Biochemist: What surface of the target, the Gp37 protein from Betaproteobacteria, does this minibinder cover?

Structural biologist: Its two helices lie across strands and loops, on a hydrophobic patch bordered by charged side chains. All structures and binding changes here are computed, not measured in the lab.

Biochemist: The target sequence is: MIDTRAVLKDVAERLRAAIPEVEVALTPERPQAWRLNHPRAALLVAYGGSRYGDARDADLVVQERVLRVHVYVVARALHDAYGAVPLVDAAADALLGLRATNCGRMRLVSDRFVSEEAGIWTYELVFEAETLAIEDRDLSAVPRLARVTADYGFEQEAPP

The starting binder, our first reference, is: GKPLSKLDQRFVDFGLEIIRNQTENTIEKVAASKSPEEAAELIESYMKQFRQIERALVSVLRSQ

Folding the sequences together gives this model.
Amino acid sequence: MIDTRAVLKDVAERLRAAIPEVEVALTPERPQAWRLNHPRAALLVAYGGSRYGDARDADLVVQERVLRVHVYVVARALHDAYGAVPLVDAAADALLGLRATNCGRMRLVSDRFVSEEAGIWTYELVFEAETLAIEDRDLSAVPRLARVTADYGFEQEAPP
Amino acid sequence: GKPLSKLDQRFVDFGLEIIRNQTENTIEKVAASKSPEEAAELIESYMKQFRQIERALVSVLRSQ
Repeated sequence: MIDTRAVLKDVAERLRAAIPEVEVALTPERPQAWRLNHPRAALLVAYGGSRYGDARDADLVVQERVLRVHVYVVARALHDAYGAVPLVDAAADALLGLRATNCGRMRLVSDRFVSEEAGIWTYELVFEAETLAIEDRDLSAVPRLARVTADYGFEQEAPP
Repeated sequence: GKPLSKLDQRFVDFGLEIIRNQTENTIEKVAASKSPEEAAELIESYMKQFRQIERALVSVLRSQ
């Protein structure tokens, strides 16, 4: 089973490593109260939702999943070295091909201008990664005697 | 035994691709790890993920 927060953490860690000169964070729980405090810019990482394929005919419920990640570039300049436009490119370069937890390689979907307010420029990048959604059947409920006996080879195994 | 359908083959290929990517990621992270404890945690996490994906793939194939 995929932990969505683990994917977002991997994205944020990659961005911090590639662009140490700016703030990197997960999008705050109260976005209306958030303000840019860093002298240059911030990159905000958010979960953008997922698309799910049909359930496979299997003992466990298994679906293909396409997970979206949004990165908001919030910058005090547009074109200088740490302006919004170069930061869009830097974020794209950092994340293209990233192997997040239990995902295929991350790919670009889009970028766009979002807003400008009082000299603060906001752009959005959208990325996708492919993964699986797998039923998290409680494996601790599997009888431990049956597992231990099967490991030692003393219990007759039921036919498949 | 009957051969895998094209849909099932694609599904298996995708699951094995995820495993390959996680293996390569884990190798890189272990090589860059700062302590034996960090390396062990990375390997344990990798094996947990491997088991979940393995169960998904095997479950689909055994339902044929």

Binder L7, in helix 1, rests against target R56. Does the L7W variant bind less well than the reference?

Structural biologist: No, it is predicted to bind about as well, so L7 stays. Tryptophan only grazes R56, so its bulk seems to add little.

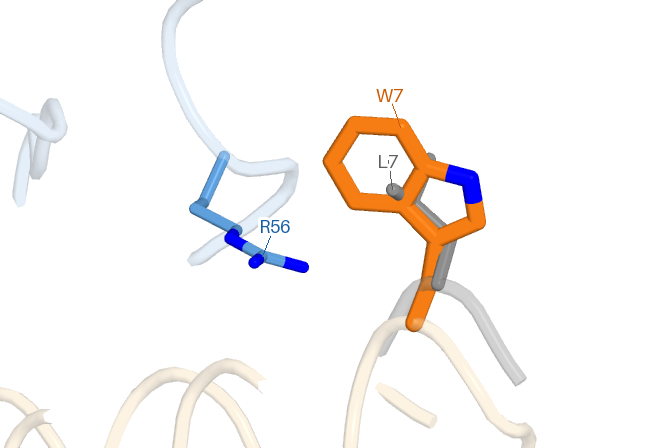
L7W beside target R56, with the old side chain gray, the new one orange and target residues blue. The close-ups each come from a single predicted structure, whose polar contacts are dashed; the discussion ignores those that don't recur across predictions.

Biochemist: Binder N21 touches target R99, and binder Q49 touches target N102. N21Y/Q49T: good idea or bad?

Structural biologist: Neither, really. Predicted binding holds steady, and the reference stands. Tyrosine adds target G104 and R105 while threonine keeps N102, without evident benefit.

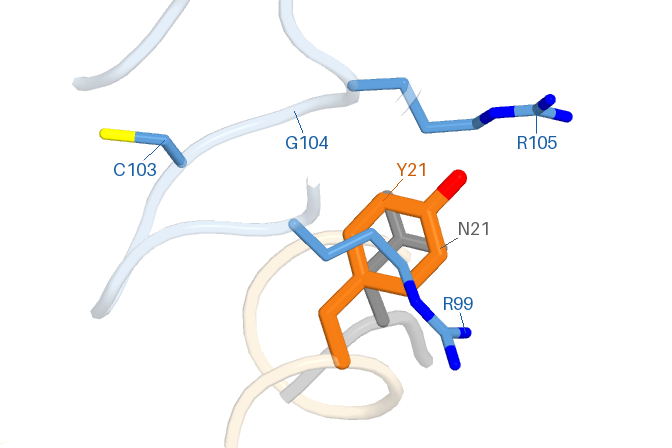
N21Y with target R99, C103, G104 and R105.

Biochemist: Binder I53, in helix 2, only brushes target N102 and I134. Is binding preserved in I53Y?

Structural biologist: Yes, essentially preserved in the prediction, so I53 stays. Tyrosine hydrogen-bonds to target T131 and the N102 backbone. It also meets target L132, which binder I18 loses, perhaps an even trade.

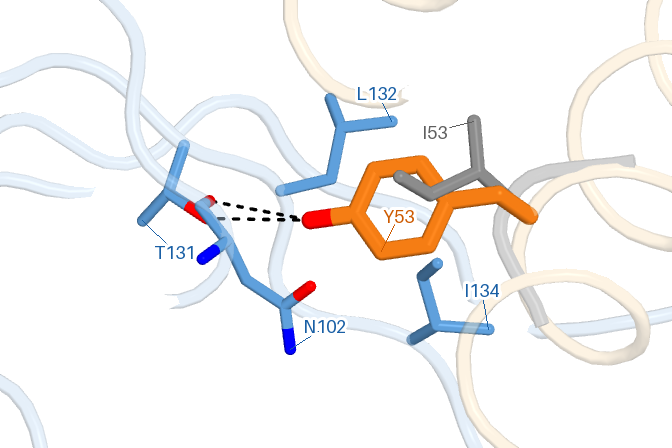
I53Y with target N102, T131, L132 and I134.

Biochemist: In helix 1, F11 contacts target R56, V62 and L132, and Q22 contacts target T101 and N102. Does F11I/Q22N bind less well?

Structural biologist: No, it is predicted to bind better and becomes the reference. Isoleucine keeps R56 and V62, asparagine hydrogen-bonds to N102's side chain and backbone, and binder R10 gains a salt bridge to target E64. The shorter amide may suit that loop, though neither mutation can be credited alone.

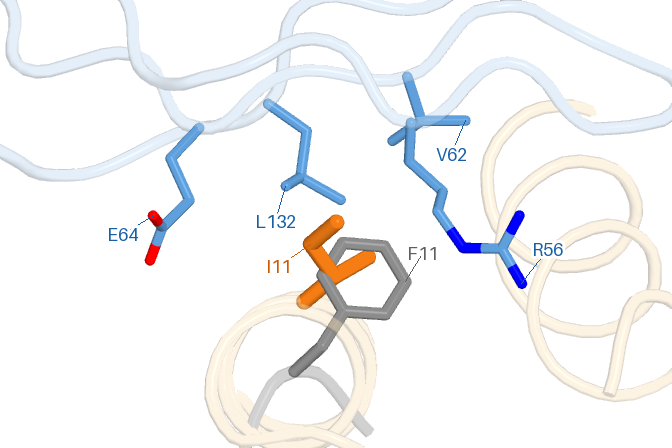
F11I with target R56, V62, E64 and L132.

Biochemist: So binder R10 pairs with target E64, and binder I11 lies against target R56 and V62. Is R10I/I11R a good idea?

Structural biologist: A bad one; predicted binding drops sharply. The binder cannot be placed reliably, so its contacts are unknown. Losing a salt bridge while putting positive charge near R56 is a plausible cause.

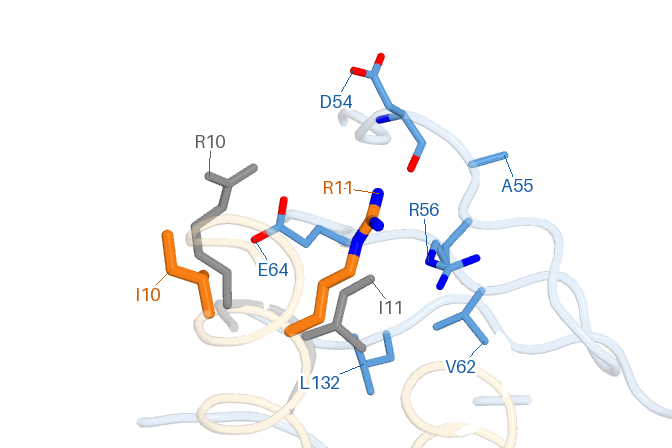
R10I/I11R laid onto the earlier design's pose, with target R56, V62 and E64.

Biochemist: Binder F14 covers target G104, E130, T131 and L132, while binder N21 meets target R99 and hydrogen-bonds to the C103 backbone. Is binding preserved in F14Y/N21W?

Structural biologist: No, the prediction is reduced binding. Tyrosine hydrogen-bonds to E130 but leaves G104 and T131, and tryptophan spreads along the loop without the backbone bond. Either loss could matter.

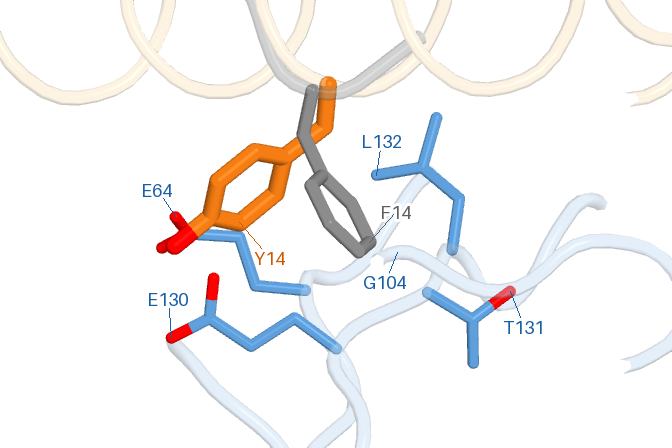
F14Y with target G104, E130, T131 and L132.

Biochemist: Binder I18 nestles among target N102, C103, T131 and L132, and binder E24 pairs with target R99. Does I18R/E24N bind less well?

Structural biologist: Yes, far less well by prediction, and no dependable arrangement emerges. Burying a charge in place of isoleucine is probably costly, and asparagine cannot keep the salt bridge.

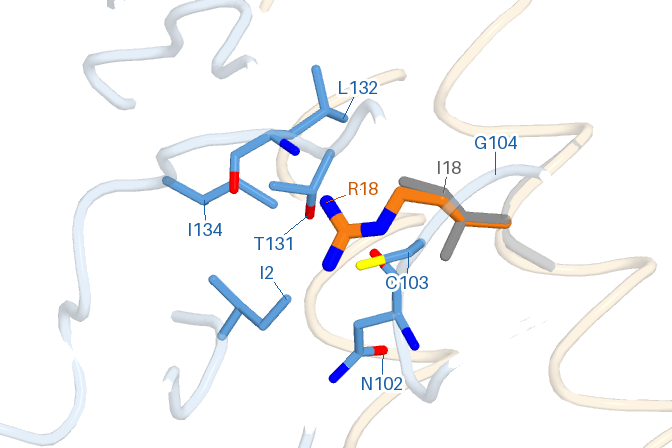
I18R laid onto the earlier design's pose, with target N102, C103, T131 and L132.

Biochemist: Back to binder F14, over target G104 and E130 through L132. F14W: good or bad for binding?

Structural biologist: Good; predicted affinity rises, making this the reference. Tryptophan keeps L132, hydrogen-bonds to E130 and reaches target E64 and V66. Its larger ring may help by spanning both strands.

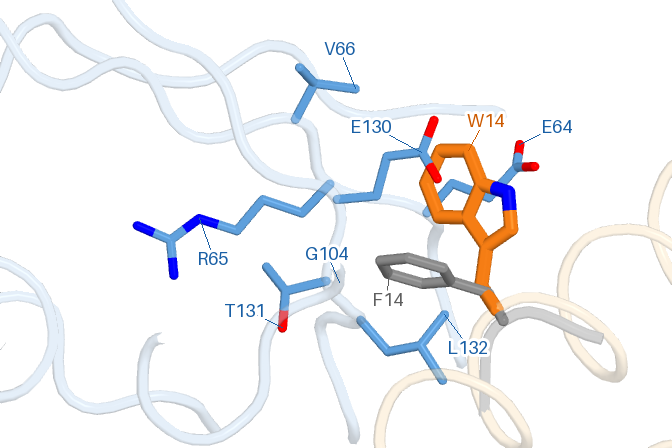
F14W with target E64, V66, E130 and L132.

Biochemist: Binder W14 spans those strands, while nearby E17 hardly reaches target G104 and R105. Is binding preserved in W14L/E17L?

Structural biologist: Preserved and improved, in the prediction, so both mutations enter the reference. Binder L14 contacts target E130, T131 and L132, and binder L17 settles against target G104. Two leucines may fit this surface better than one large ring and a charge, but their contributions can't be separated.

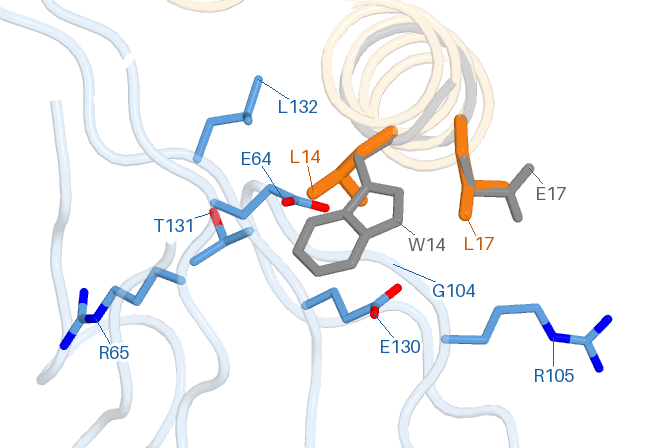
W14L/E17L with target G104, R105, E130, T131 and L132.

Biochemist: Binder D8 forms a salt bridge with target R56, and binder N22 hydrogen-bonds to target N102. Does D8R/N22S bind less well than the reference?

Structural biologist: Yes, modelled binding is much weaker. Arginine finds no stable partner, possibly repelled by R56, and serine seems too short to keep the N102 bonds.

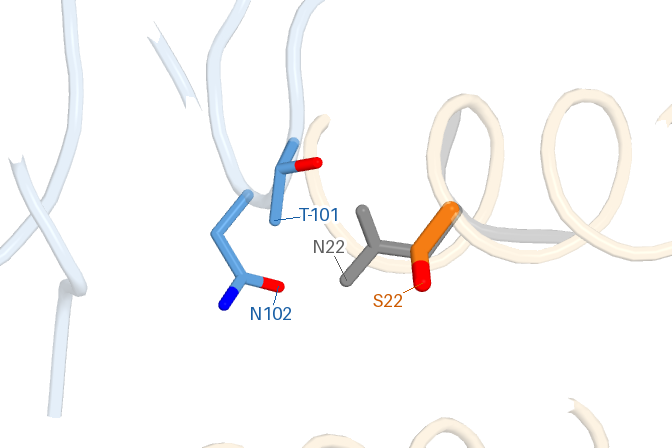
N22S with target T101 and N102.

Biochemist: Binder R10 pairs with target E64, and S59, in helix 2, hydrogen-bonds to the target backbone at D59 and L60. R10F/S59P: good idea or bad?

Structural biologist: Bad; expected binding falls steeply. Phenylalanine touches E64 without a salt bridge, and proline touches D59 without the hydrogen bonds. Neighboring binder residues lose contacts too, suggesting that proline distorts the helix end.

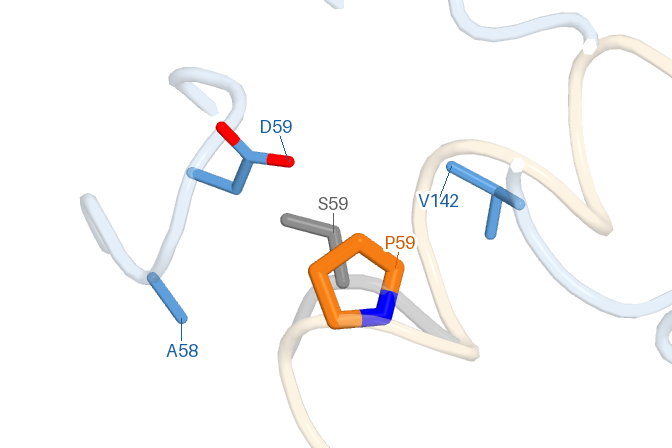
S59P with target A58, D59 and V142, the old binder laid onto the new pose.

Biochemist: Binder R10 and E24 form salt bridges with target E64 and R99, respectively. Is binding preserved in R10Y/E24D?

Structural biologist: No, computed binding is reduced. Aspartate still pairs with R99, while tyrosine hydrogen-bonds to E64, perhaps a poor substitute for a charge pair.

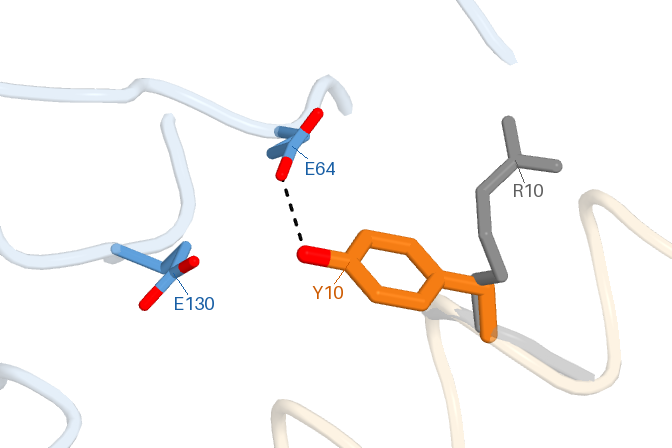
R10Y with target E64 and E130.

Biochemist: In helix 1, L7 leans on target R56, and G15 scarcely meets target L132. Does L7F/G15I bind less well?

Structural biologist: Yes, it is predicted to be far weaker. Phenylalanine adds target D54 and isoleucine reaches L132, but binder I11 and A56 both lose target V62. Bulk replacing glycine may wedge the surfaces apart.

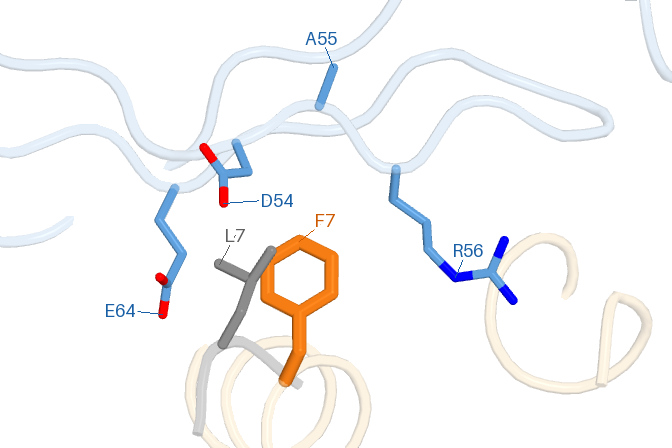
L7F with target D54, A55, R56 and E64.

Biochemist: Binder L7 and D8 both contact target R56, the aspartate through a salt bridge. Is L7A/D8Y a good idea?

Structural biologist: No, predicted binding drops. Alanine hardly reaches R56, while tyrosine lies against it and hydrogen-bonds to the target's D57 backbone. That probably fails to repay the lost packing and charge pair.

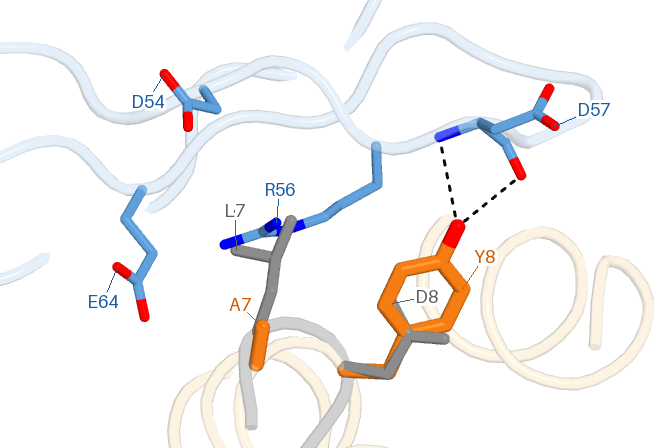
L7A/D8Y with target D54, R56 and D57.

Biochemist: Binder R10 pairs with target E64, while R55, in helix 2, skims target L60 and R137. Is binding preserved in R10Y/R55E?

Structural biologist: No, it is reduced in the prediction. Glutamate gains a salt bridge to R137, but tyrosine again trades the E64 bridge for a hydrogen bond. That points toward R10Y, without isolating it.

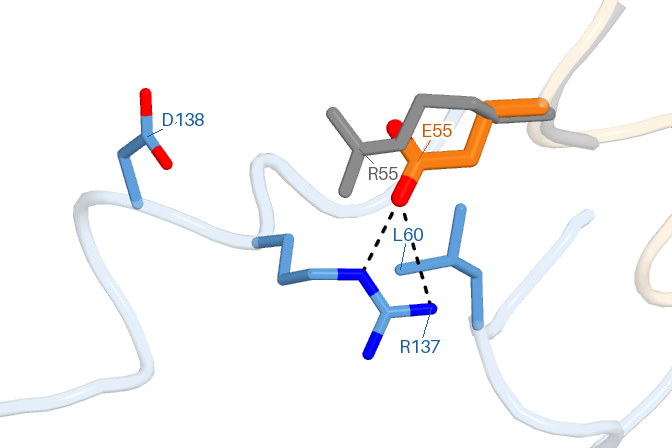
R55E with target L60, R137 and D138.

Biochemist: Binder N22 hydrogen-bonds to target N102, and binder R55 sits loosely by target L60 and R137. Does N22R/R55V bind less well?

Structural biologist: Yes, predicted binding is far weaker. Arginine still bonds to N102 but misses its backbone, valine makes only glancing contacts, and binder S59 loses its bond to target L60. The lost backbone bonds may explain it.

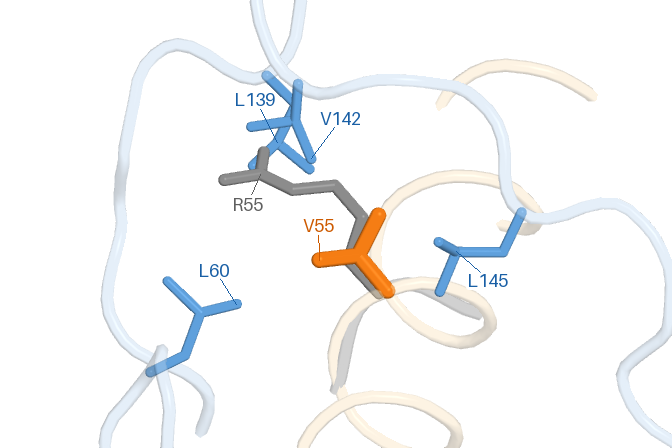
R55V with target L60, L139 and V142, the old binder laid onto the new pose.

Biochemist: Which design ranks best overall?

Structural biologist: The one carrying F11I/F14L/E17L/Q22N, predicted to bind far better than the start: GKPLSKLDQRIVDLGLLIIRNNTENTIEKVAASKSPEEAAELIESYMKQFRQIERALVSVLRSQ

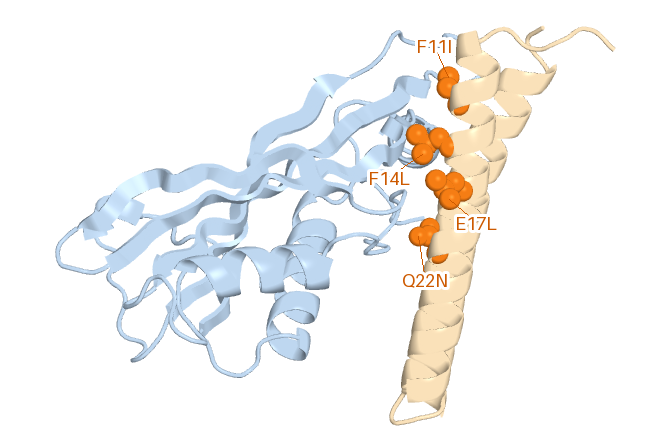
The final complex, with the target pale blue, the binder pale orange and side chains that differ from the start as orange spheres.

Biochemist: What does this target want from a binder?

Structural biologist: The predictions favor a hydrophobic stripe on helix 1, with I11, L14, L17 and I18 covering target V62, G104, T131 and L132. Position 14 also accepts tryptophan. Around the stripe they favor complementary charges: binder D8 for target R56, binder R10 for target E64, and binder E24 and E28 for target R99. Short polar side chains, the binder's N21, N22, N25 and S59, hydrogen-bond to the target's loop backbones.

They disfavor arginine at binder positions 8, 11, 18 or 22, loss of the charge at 10, bulk at 15 and proline at 59. Each of those warnings comes from paired mutations, so the blame on any one residue remains an inference.